Design review of a minibinder for a HypC/HybG/HupF family chaperone

The starting design is a 94-residue minibinder with three helices and a loop joining the second to the third. It has no reliably predicted position on its target, a HypC/HybG/HupF family hydrogenase formation chaperone from a Hydrogenedentes bacterium. All structures and binding outcomes here are computed predictions, not measurements.

Target sequence: MCLAIPGKVIQIDESDPTLRMAKVQFAGVIKEISLALTPEVTEGMYVLVHAGMAINAVDEEEAERILEEFEEADMNMEIPPEEPSA

Starting binder sequence: DIVEYILDQIEEALEEVAEIDDDGDEEAKRKYRHLQNLYNFVELYSSGYVERYKKSYLRFYKMAEDFYKYFKDDGDVKEIIEKVRELLKKLLKQ

Predicted structure:
């Protein structure tokens, strides 16, 4: 079973108006994520991400709860490679 | 498995577009991003998050239609989009 990982939207790329892409931060890794399914998302919001796409916006409280679970379990969801911090 | 077949088709299309991207073709770059989004959507569907995503699938359906309209001369893309639309229809009927 694959879990969706919450991430914080730090920048939205509007260079292609037919494709909204965002840089989303997960536990020290930044990935480019499609916002095609969540057009209401803005910078600073949290999103649940699976398969490279934001699937839901979540409030900060829910995101923090989910992230605490992942940190306690030390899980490697979505398999970002070992990443240097920015 | 229909999902695996669709993923294979999208991967082939992605490889073809990646081989063309040697002179900064904006159209090829846009096609690549659209194909990547379709791939990601089908993976999302296969992961079993269907019920959480029902509202969002309407937006992806519209994006897939825009992609089809933009690349209508490409027969491989047309078949991929039609199969993706069939998956979305099953999802929405539930």
């Amino acid at each position: 079973m694959c879990l969706a990982i919450p991430g914080k939207v730090i920048q939205i790329d509007e260079s292609d108006p037919t494709l909204r892409m965002a840089k989303v931060q997960f536990a020290g890794v930044i990935k480019e994520i499609s916002l095609a399914l969540t057009p209401e998302v803005t910078e600073g919001m949290y999103v649940l991400v699976h398969a490279g796409m934001a699937i839901n916006a979540v409030d900060e409280e829910e995101a923090e709860r989910i992230l605490e679970e992942f940190e306690e379990a030390d899980m490697n969801m979505e398999i970002p490679p070992e990443e240097p911090s920015a | 498995d229909i999902v695996e077949y669709i993923l294979d088709q999208i991967e082939e299309a992605l490889e073809e577009v990646a081989e063309i991207d040697d002179d900064g073709d904006e159209e090829a770059k846009r096609k690549y991003r659209h194909l990547q989004n379709l791939y990601n959507f089908v993976e999302l569907y296969s992961s079993g998050y269907v019920e959480r995503y029902k509202k969002s699938y309407l937006r992806f359906y519209k994006m897939a239609e825009d992609f089809y309209k933009y690349f209508k001369d490409d027969g491989d893309v047309k078949e991929i989009i039609e199969k993706v639309r069939e998956l979305l229809k099953k999802l929405l009927k539930q």

Each round makes substitutions in the template, the best binder so far, and is compared with it.

Round 1 makes p.His34Thr, p.Leu44Ser and p.Ser47Gln in helix 2, and the variant is predicted to bind worse. Neither version docks convincingly, so contacts cannot explain the drop. The starting design remains the template.

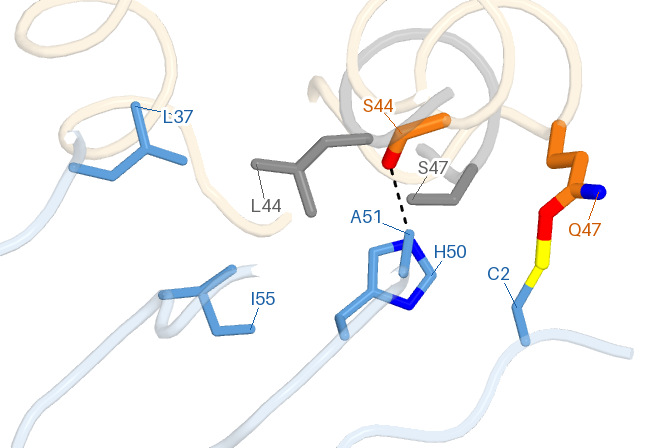
Binder substitutions p.Leu44Ser and p.Ser47Gln with target His50, Ala51 and Ile55, showing old side chains in gray, new ones in orange and target residues in blue. Throughout, dashed lines are the polar contacts of just the one model drawn; the text counts only contacts that most of the models share.

Round 2 pairs p.Tyr49Phe in the loop with p.Met63Phe in helix 3, leaving predicted binding about the same. Removing a hydroxyl and replacing a flexible chain with a ring yields no settled pose, and neither change is kept.

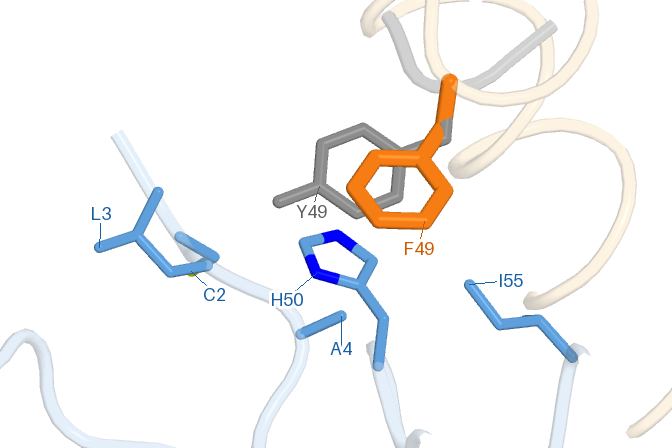
Binder p.Tyr49Phe with target Cys2, Leu3, Ala4, His50 and Ile55.

In round 3, p.Leu44Phe alone makes the binder less likely to bind, by the model. A bulky ring may suit this helix 2 position poorly, though there is no dependable pose in which to check. Leucine stays.

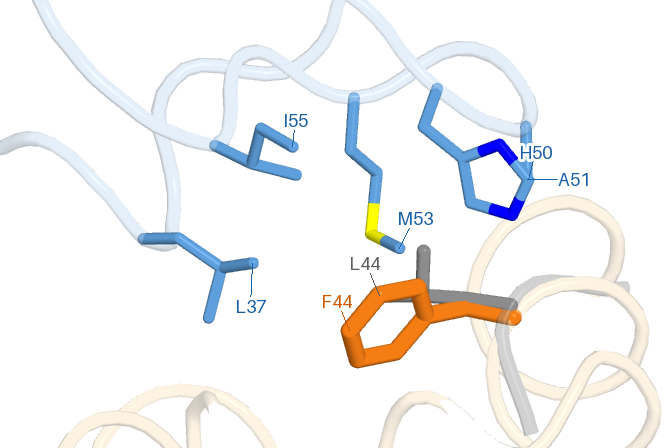
Binder p.Leu44Phe with target His50, Ala51, Met53 and Ile55, the old binder laid onto the new pose.

Round 4 tries p.Asn40Tyr in helix 2, with little change in predicted binding. Exchanging a small amide for a large aromatic group leaves the docking uncertain, and the template stands.

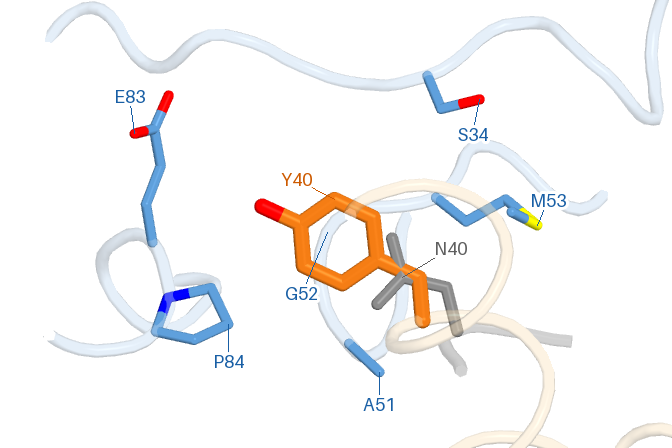
Binder p.Asn40Tyr with target Ser34, Ala51, Gly52 and Met53.

Round 5 combines p.Asn37Pro and p.Asn40Asp in helix 2 with p.Phe60Trp in helix 3, and predicted binding is worse. Proline tends to disrupt helices, but with three changes and no trustworthy pose the cause is unresolved. All are dropped.

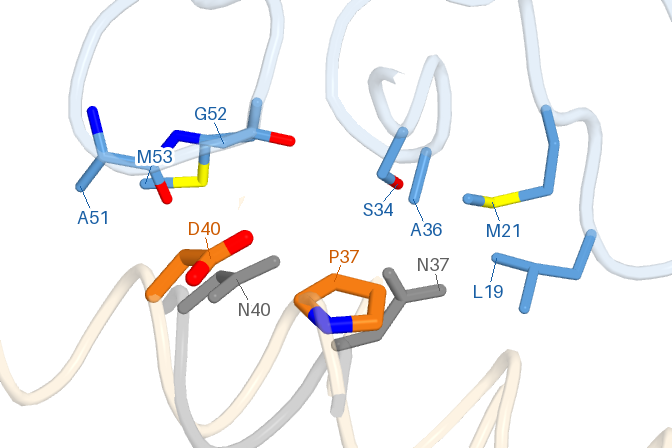
Binder p.Asn37Pro and p.Asn40Asp with target Leu19, Ser34, Ala51 and Met53.

Round 6 brings p.Arg33Gln and p.Leu44Phe in helix 2 together with p.Tyr53Gly in the loop. By the model, this variant is less likely to bind. The pose remains uncertain, and since the phenylalanine was unfavorable alone, little can be concluded about the other two. None is retained.

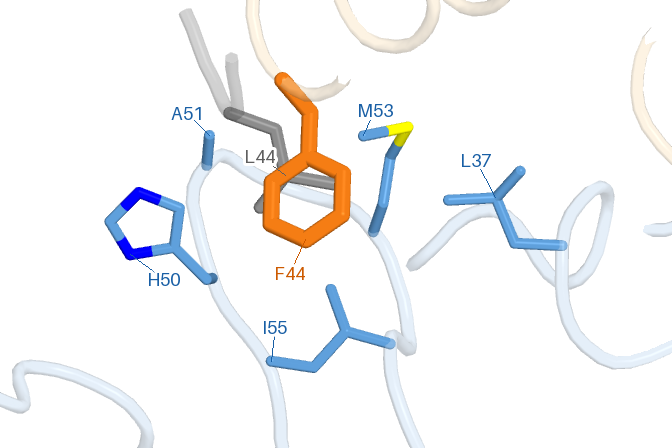
Binder p.Leu44Phe with target Leu37, His50, Ala51, Met53 and Ile55.

With p.Asn40Ser in round 7, the binder is about as likely to bind as before, by the model. A smaller polar residue in helix 2 settles the docking no more than tyrosine did, so asparagine stays.

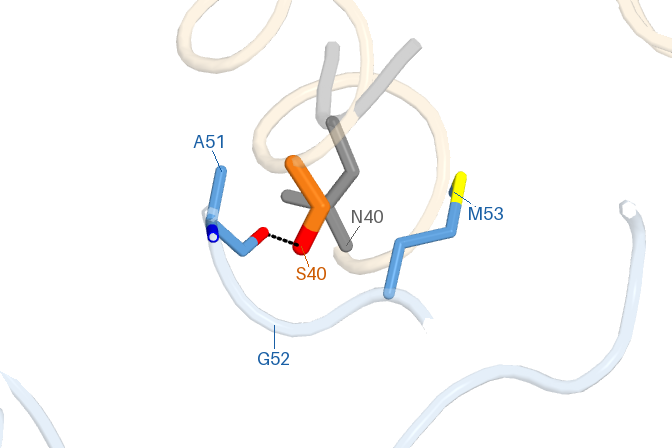
Binder p.Asn40Ser with target Ala51, Gly52 and Met53.

Round 8 places p.Met63Trp in helix 3, and predicted binding is essentially unchanged. The large indole ring produces no well-defined interface and is not adopted.

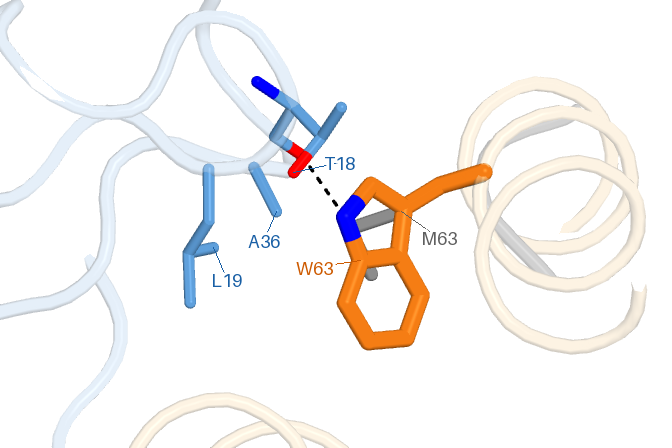
Binder p.Met63Trp with target Thr18, Leu19 and Ala36.

Round 9 makes p.Arg33Lys in helix 2, p.Tyr49Leu in the loop and p.Arg59Lys in helix 3. The variant is predicted to bind about as well as the template. Both positive charges survive and the loop loses a ring, but placement is still unclear and the set is discarded.

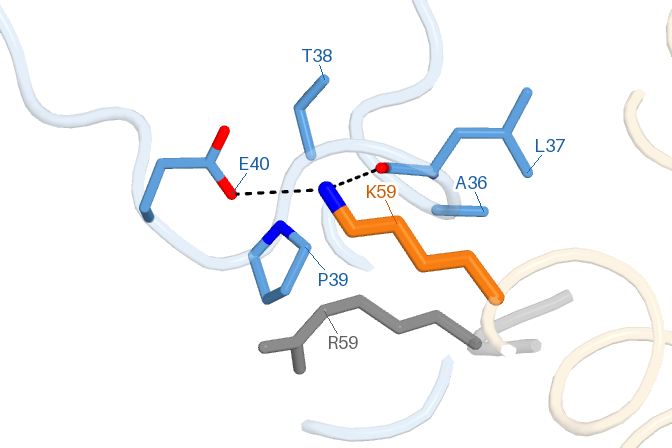
Binder p.Arg59Lys with target Leu37, Thr38, Pro39 and Glu40.

In round 10, p.Phe60His in helix 3 is predicted to bind worse. The position may need a fully nonpolar ring, an inference from chemistry alone because neither pose is reliable. Phenylalanine stays.

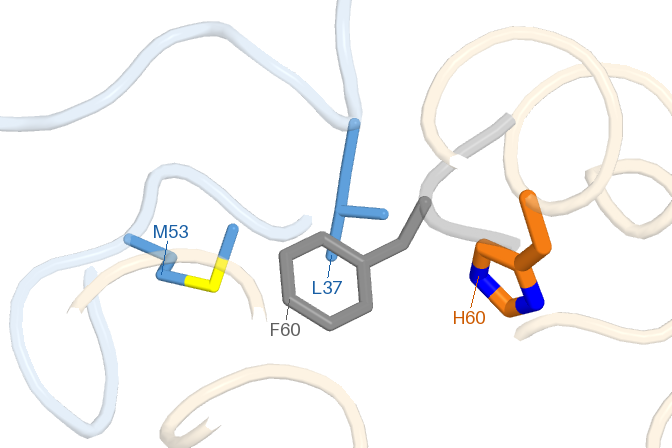
Binder p.Phe60His with target Leu37 and Met53.

Round 11 tests p.Ser56Thr in the loop, and predicted binding holds about level. One added methyl group leaves the binder without a definite placement, and the template is unchanged.

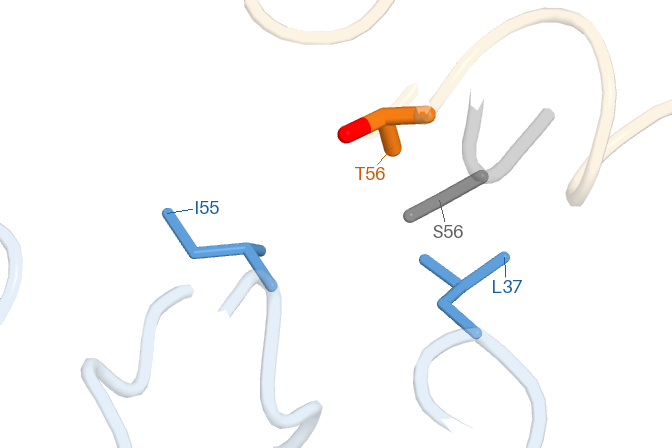
Binder p.Ser56Thr with target Leu37 and Ile55.

Round 12 couples p.Ser47Asp in helix 2 with p.Ser56Arg in the loop, and the pair is predicted to bind better. A credible pose now appears. Binder Asp47 hydrogen-bonds to target His50, while binder Arg56 forms a salt bridge with target Glu40. Arginine offers reach and a positive charge that serine and threonine lack. These two polar links plausibly fix the orientation, though neither substitution is tested alone. Both enter the template.

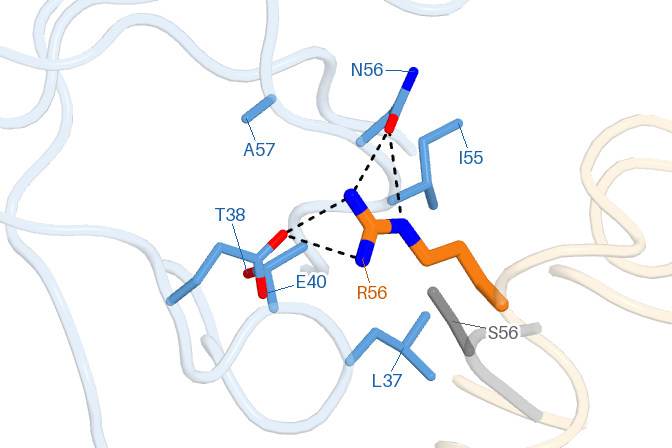
Binder p.Ser56Arg with target Leu37, Glu40, Ile55 and Asn56.

Round 13 makes p.Met63Phe alone in helix 3, and the binder is more likely to bind, by the model. Methionine lay against target Ala36, whereas phenylalanine covers both Ala36 and Leu37. Binder Phe41 also reaches target Leu37 and binder Arg56 gains a hydrogen bond to the target's Ile55 backbone, although binder Asn37 loses touch with target Leu19. The ring seems to cover this hydrophobic patch more fully, and it is carried forward. The same substitution was part of a neutral pair in round 2, so its benefit may depend on an established pose.

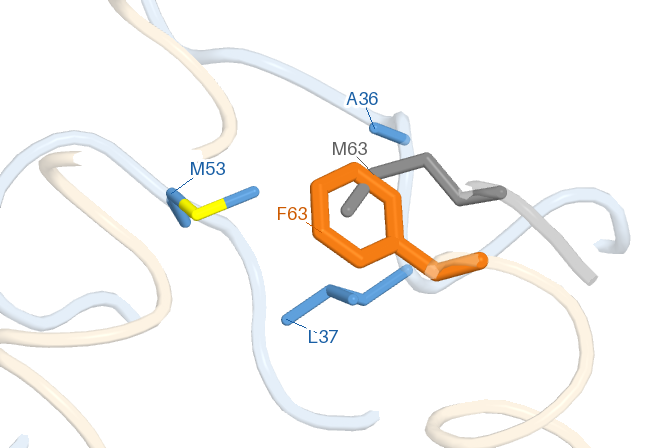
Binder p.Met63Phe with target Ala36, Leu37 and Met53.

In round 14, p.Leu44Ile in helix 2 is predicted to bind better and joins the template. Both isomers nestle against target His50, Ala51, Met53 and Ile55, and the only new contact is between binder Asn37 and target Met53. The unchanged partners at position 44 do not explain the gain. Isoleucine's earlier branch may simply fit more closely, and a site selective for size and shape would agree with the poorer predictions for phenylalanine and for the serine-containing variant.

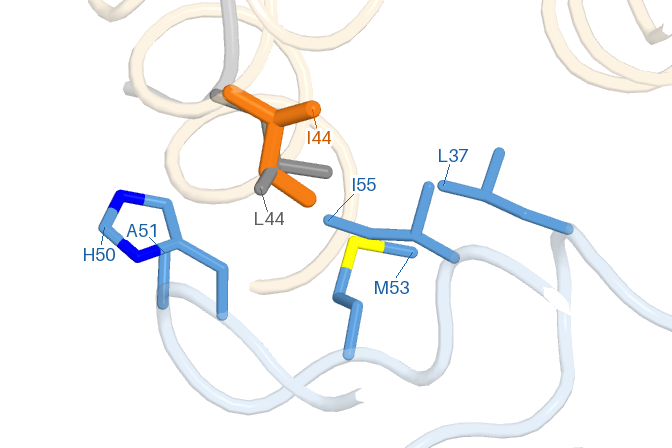
Binder p.Leu44Ile with target His50, Ala51, Met53 and Ile55.

Round 15 combines p.Tyr49Phe in the loop with p.Leu58Lys and p.Arg59Tyr in helix 3. By the model, the result is more likely to bind. Binder Tyr49 hydrogen-bonded to the backbone of target Cys2 and Ala4 while resting against Ala4, His50 and Ile55. Phenylalanine gives up those bonds but extends the packing to target Cys2 and Leu3. Binder Tyr59 keeps the arginine's contact with target Pro39 and forfeits its salt bridge to Glu40, while position 58 has no persistent target contact before or after. Broader nonpolar contact may outweigh the lost polar bonds, but no single change can be credited. All three pass into the template.

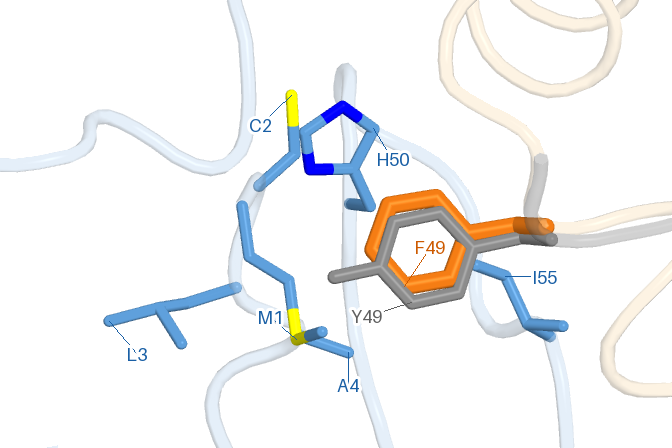
Binder p.Tyr49Phe with target Cys2, Leu3, Ala4, His50 and Ile55.

Round 16 introduces p.Phe60Tyr in helix 3, which is predicted to bind far worse. Binder Phe60 sits against target Leu37 and Ile55, and with tyrosine the binder no longer docks reliably. The added hydroxyl probably finds neither room nor a partner among these hydrocarbon side chains. Histidine and the tryptophan-containing variant also fared worse, consistent with a site that disfavors polar ring atoms or extra bulk. Phenylalanine is retained.

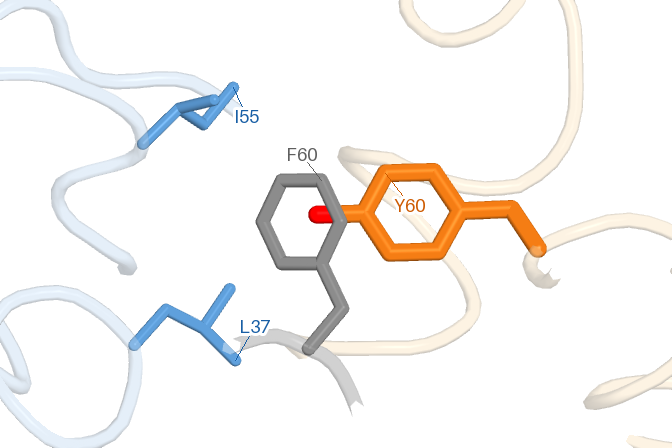
Binder p.Phe60Tyr with target Leu37 and Ile55, the variant laid onto the earlier design's pose.

Round 17 makes p.Ile6Leu in helix 1 and p.Asn37Glu in helix 2, leaving the binder much less likely to bind, by the model. Position 6 makes no lasting target contact in either form. Binder Glu37 preserves the asparagine's hydrogen bond to target Ser34, but packs against Leu19 and Ser34 instead of Met53. Binder Arg30 loses target Leu19, binder His34 stops packing against target Thr18, and binder Arg56 loses its bond to the target's Ile55 backbone. The longer, charged side chain may displace its neighbors, although an effect of Leu6 on the fold cannot be excluded. The template stands.

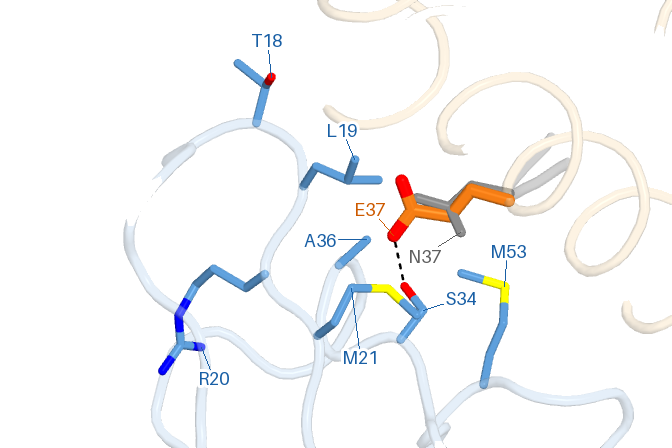
Binder p.Asn37Glu with target Thr18, Leu19, Ser34 and Met53.

Round 18 pairs p.His34Phe in helix 2 with p.Arg52Lys in the loop, and predicted binding is much worse. Binder His34 hydrogen-bonded to target Thr18 and lay against Thr18 and Leu19, while phenylalanine retains only Leu19. Binder Arg52 just grazed target Cys2, and lysine makes no regular contact. Elsewhere, binder Arg56 gains packing with target Leu37, and binder Phe63 with target Thr18 and Leu19. However, binder Phe41, Asp47 and Tyr53 lose their packing with target Leu37, Cys2 and Leu48, respectively. Losing the histidine's hydrogen bond may let the interface shift, but the two substitutions are not separated. Neither is kept.

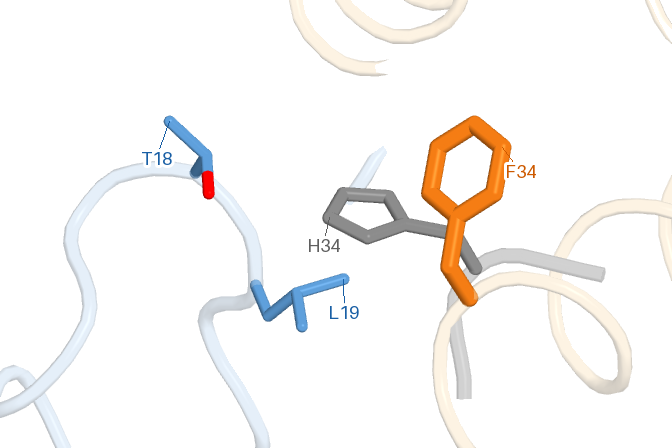
Binder p.His34Phe with target Thr18 and Leu19.

Round 19 tries p.Leu14Met in helix 1, with no appreciable change in predicted binding. Neither side chain stays in contact with the target, which fits the neutral result, and leucine remains.

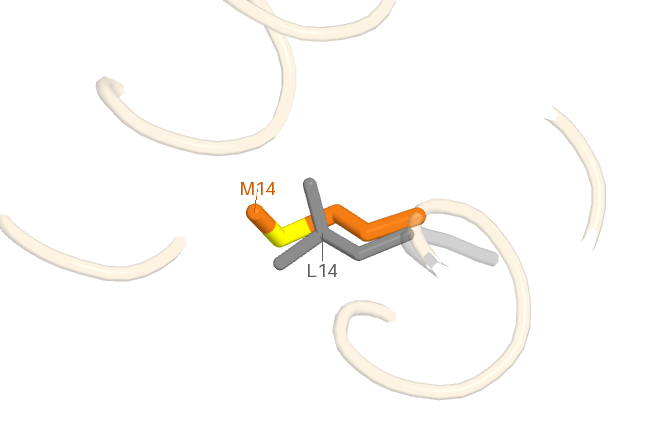
Binder p.Leu14Met, with no target residue close enough to be drawn.

The best design is the template from round 15, carrying p.Leu44Ile, p.Ser47Asp, p.Tyr49Phe, p.Ser56Arg, p.Leu58Lys, p.Arg59Tyr and p.Met63Phe. It is predicted to bind far better than the start, with a confidently modelled interface formed by helix 2, the loop and helix 3.

Final binder sequence: DIVEYILDQIEEALEEVAEIDDDGDEEAKRKYRHLQNLYNFVEIYSDGFVERYKKRYKYFYKFAEDFYKYFKDDGDVKEIIEKVRELLKKLLKQ

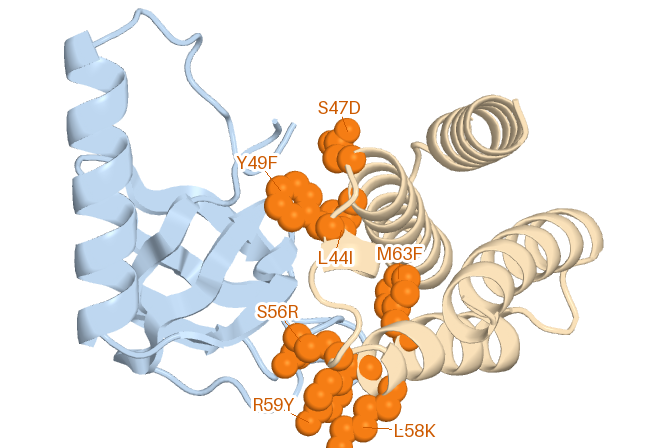
The whole final complex, with the target in pale blue, the binder in pale orange and side chains that differ from the start as orange spheres.

The predictions favor a closely fitted nonpolar center on this target. Binder position 44 suits isoleucine against target His50, Ala51, Met53 and Ile55. Phenylalanines at binder positions 41, 60 and 63 gather around target Leu37, with Phe60 also covering Ile55 and Phe63 covering Ala36. Further aromatic contacts, not individually tested in this pose, place binder Phe49 on the target's N-terminal residues, Tyr53 on target Leu48, Ile55 and Asn56, and Tyr59 on target Pro39.

Around that center, the predictions favor matched polar groups: binder Asp47 for target His50, and a long, positive Arg56 for target Glu40 and nearby backbone. The best design also keeps binder Arg30 paired with target Asp16, and hydrogen bonds from binder His34, Asn37 and Asn40 to target Thr18, Ser34 and the Ala51 backbone, respectively. The modelled outcomes argue most clearly against phenylalanine at binder position 44 and tyrosine or histidine at 60. With less certainty, because they were tested alongside other changes, they also discourage phenylalanine at binder position 34 and glutamate or proline at 37.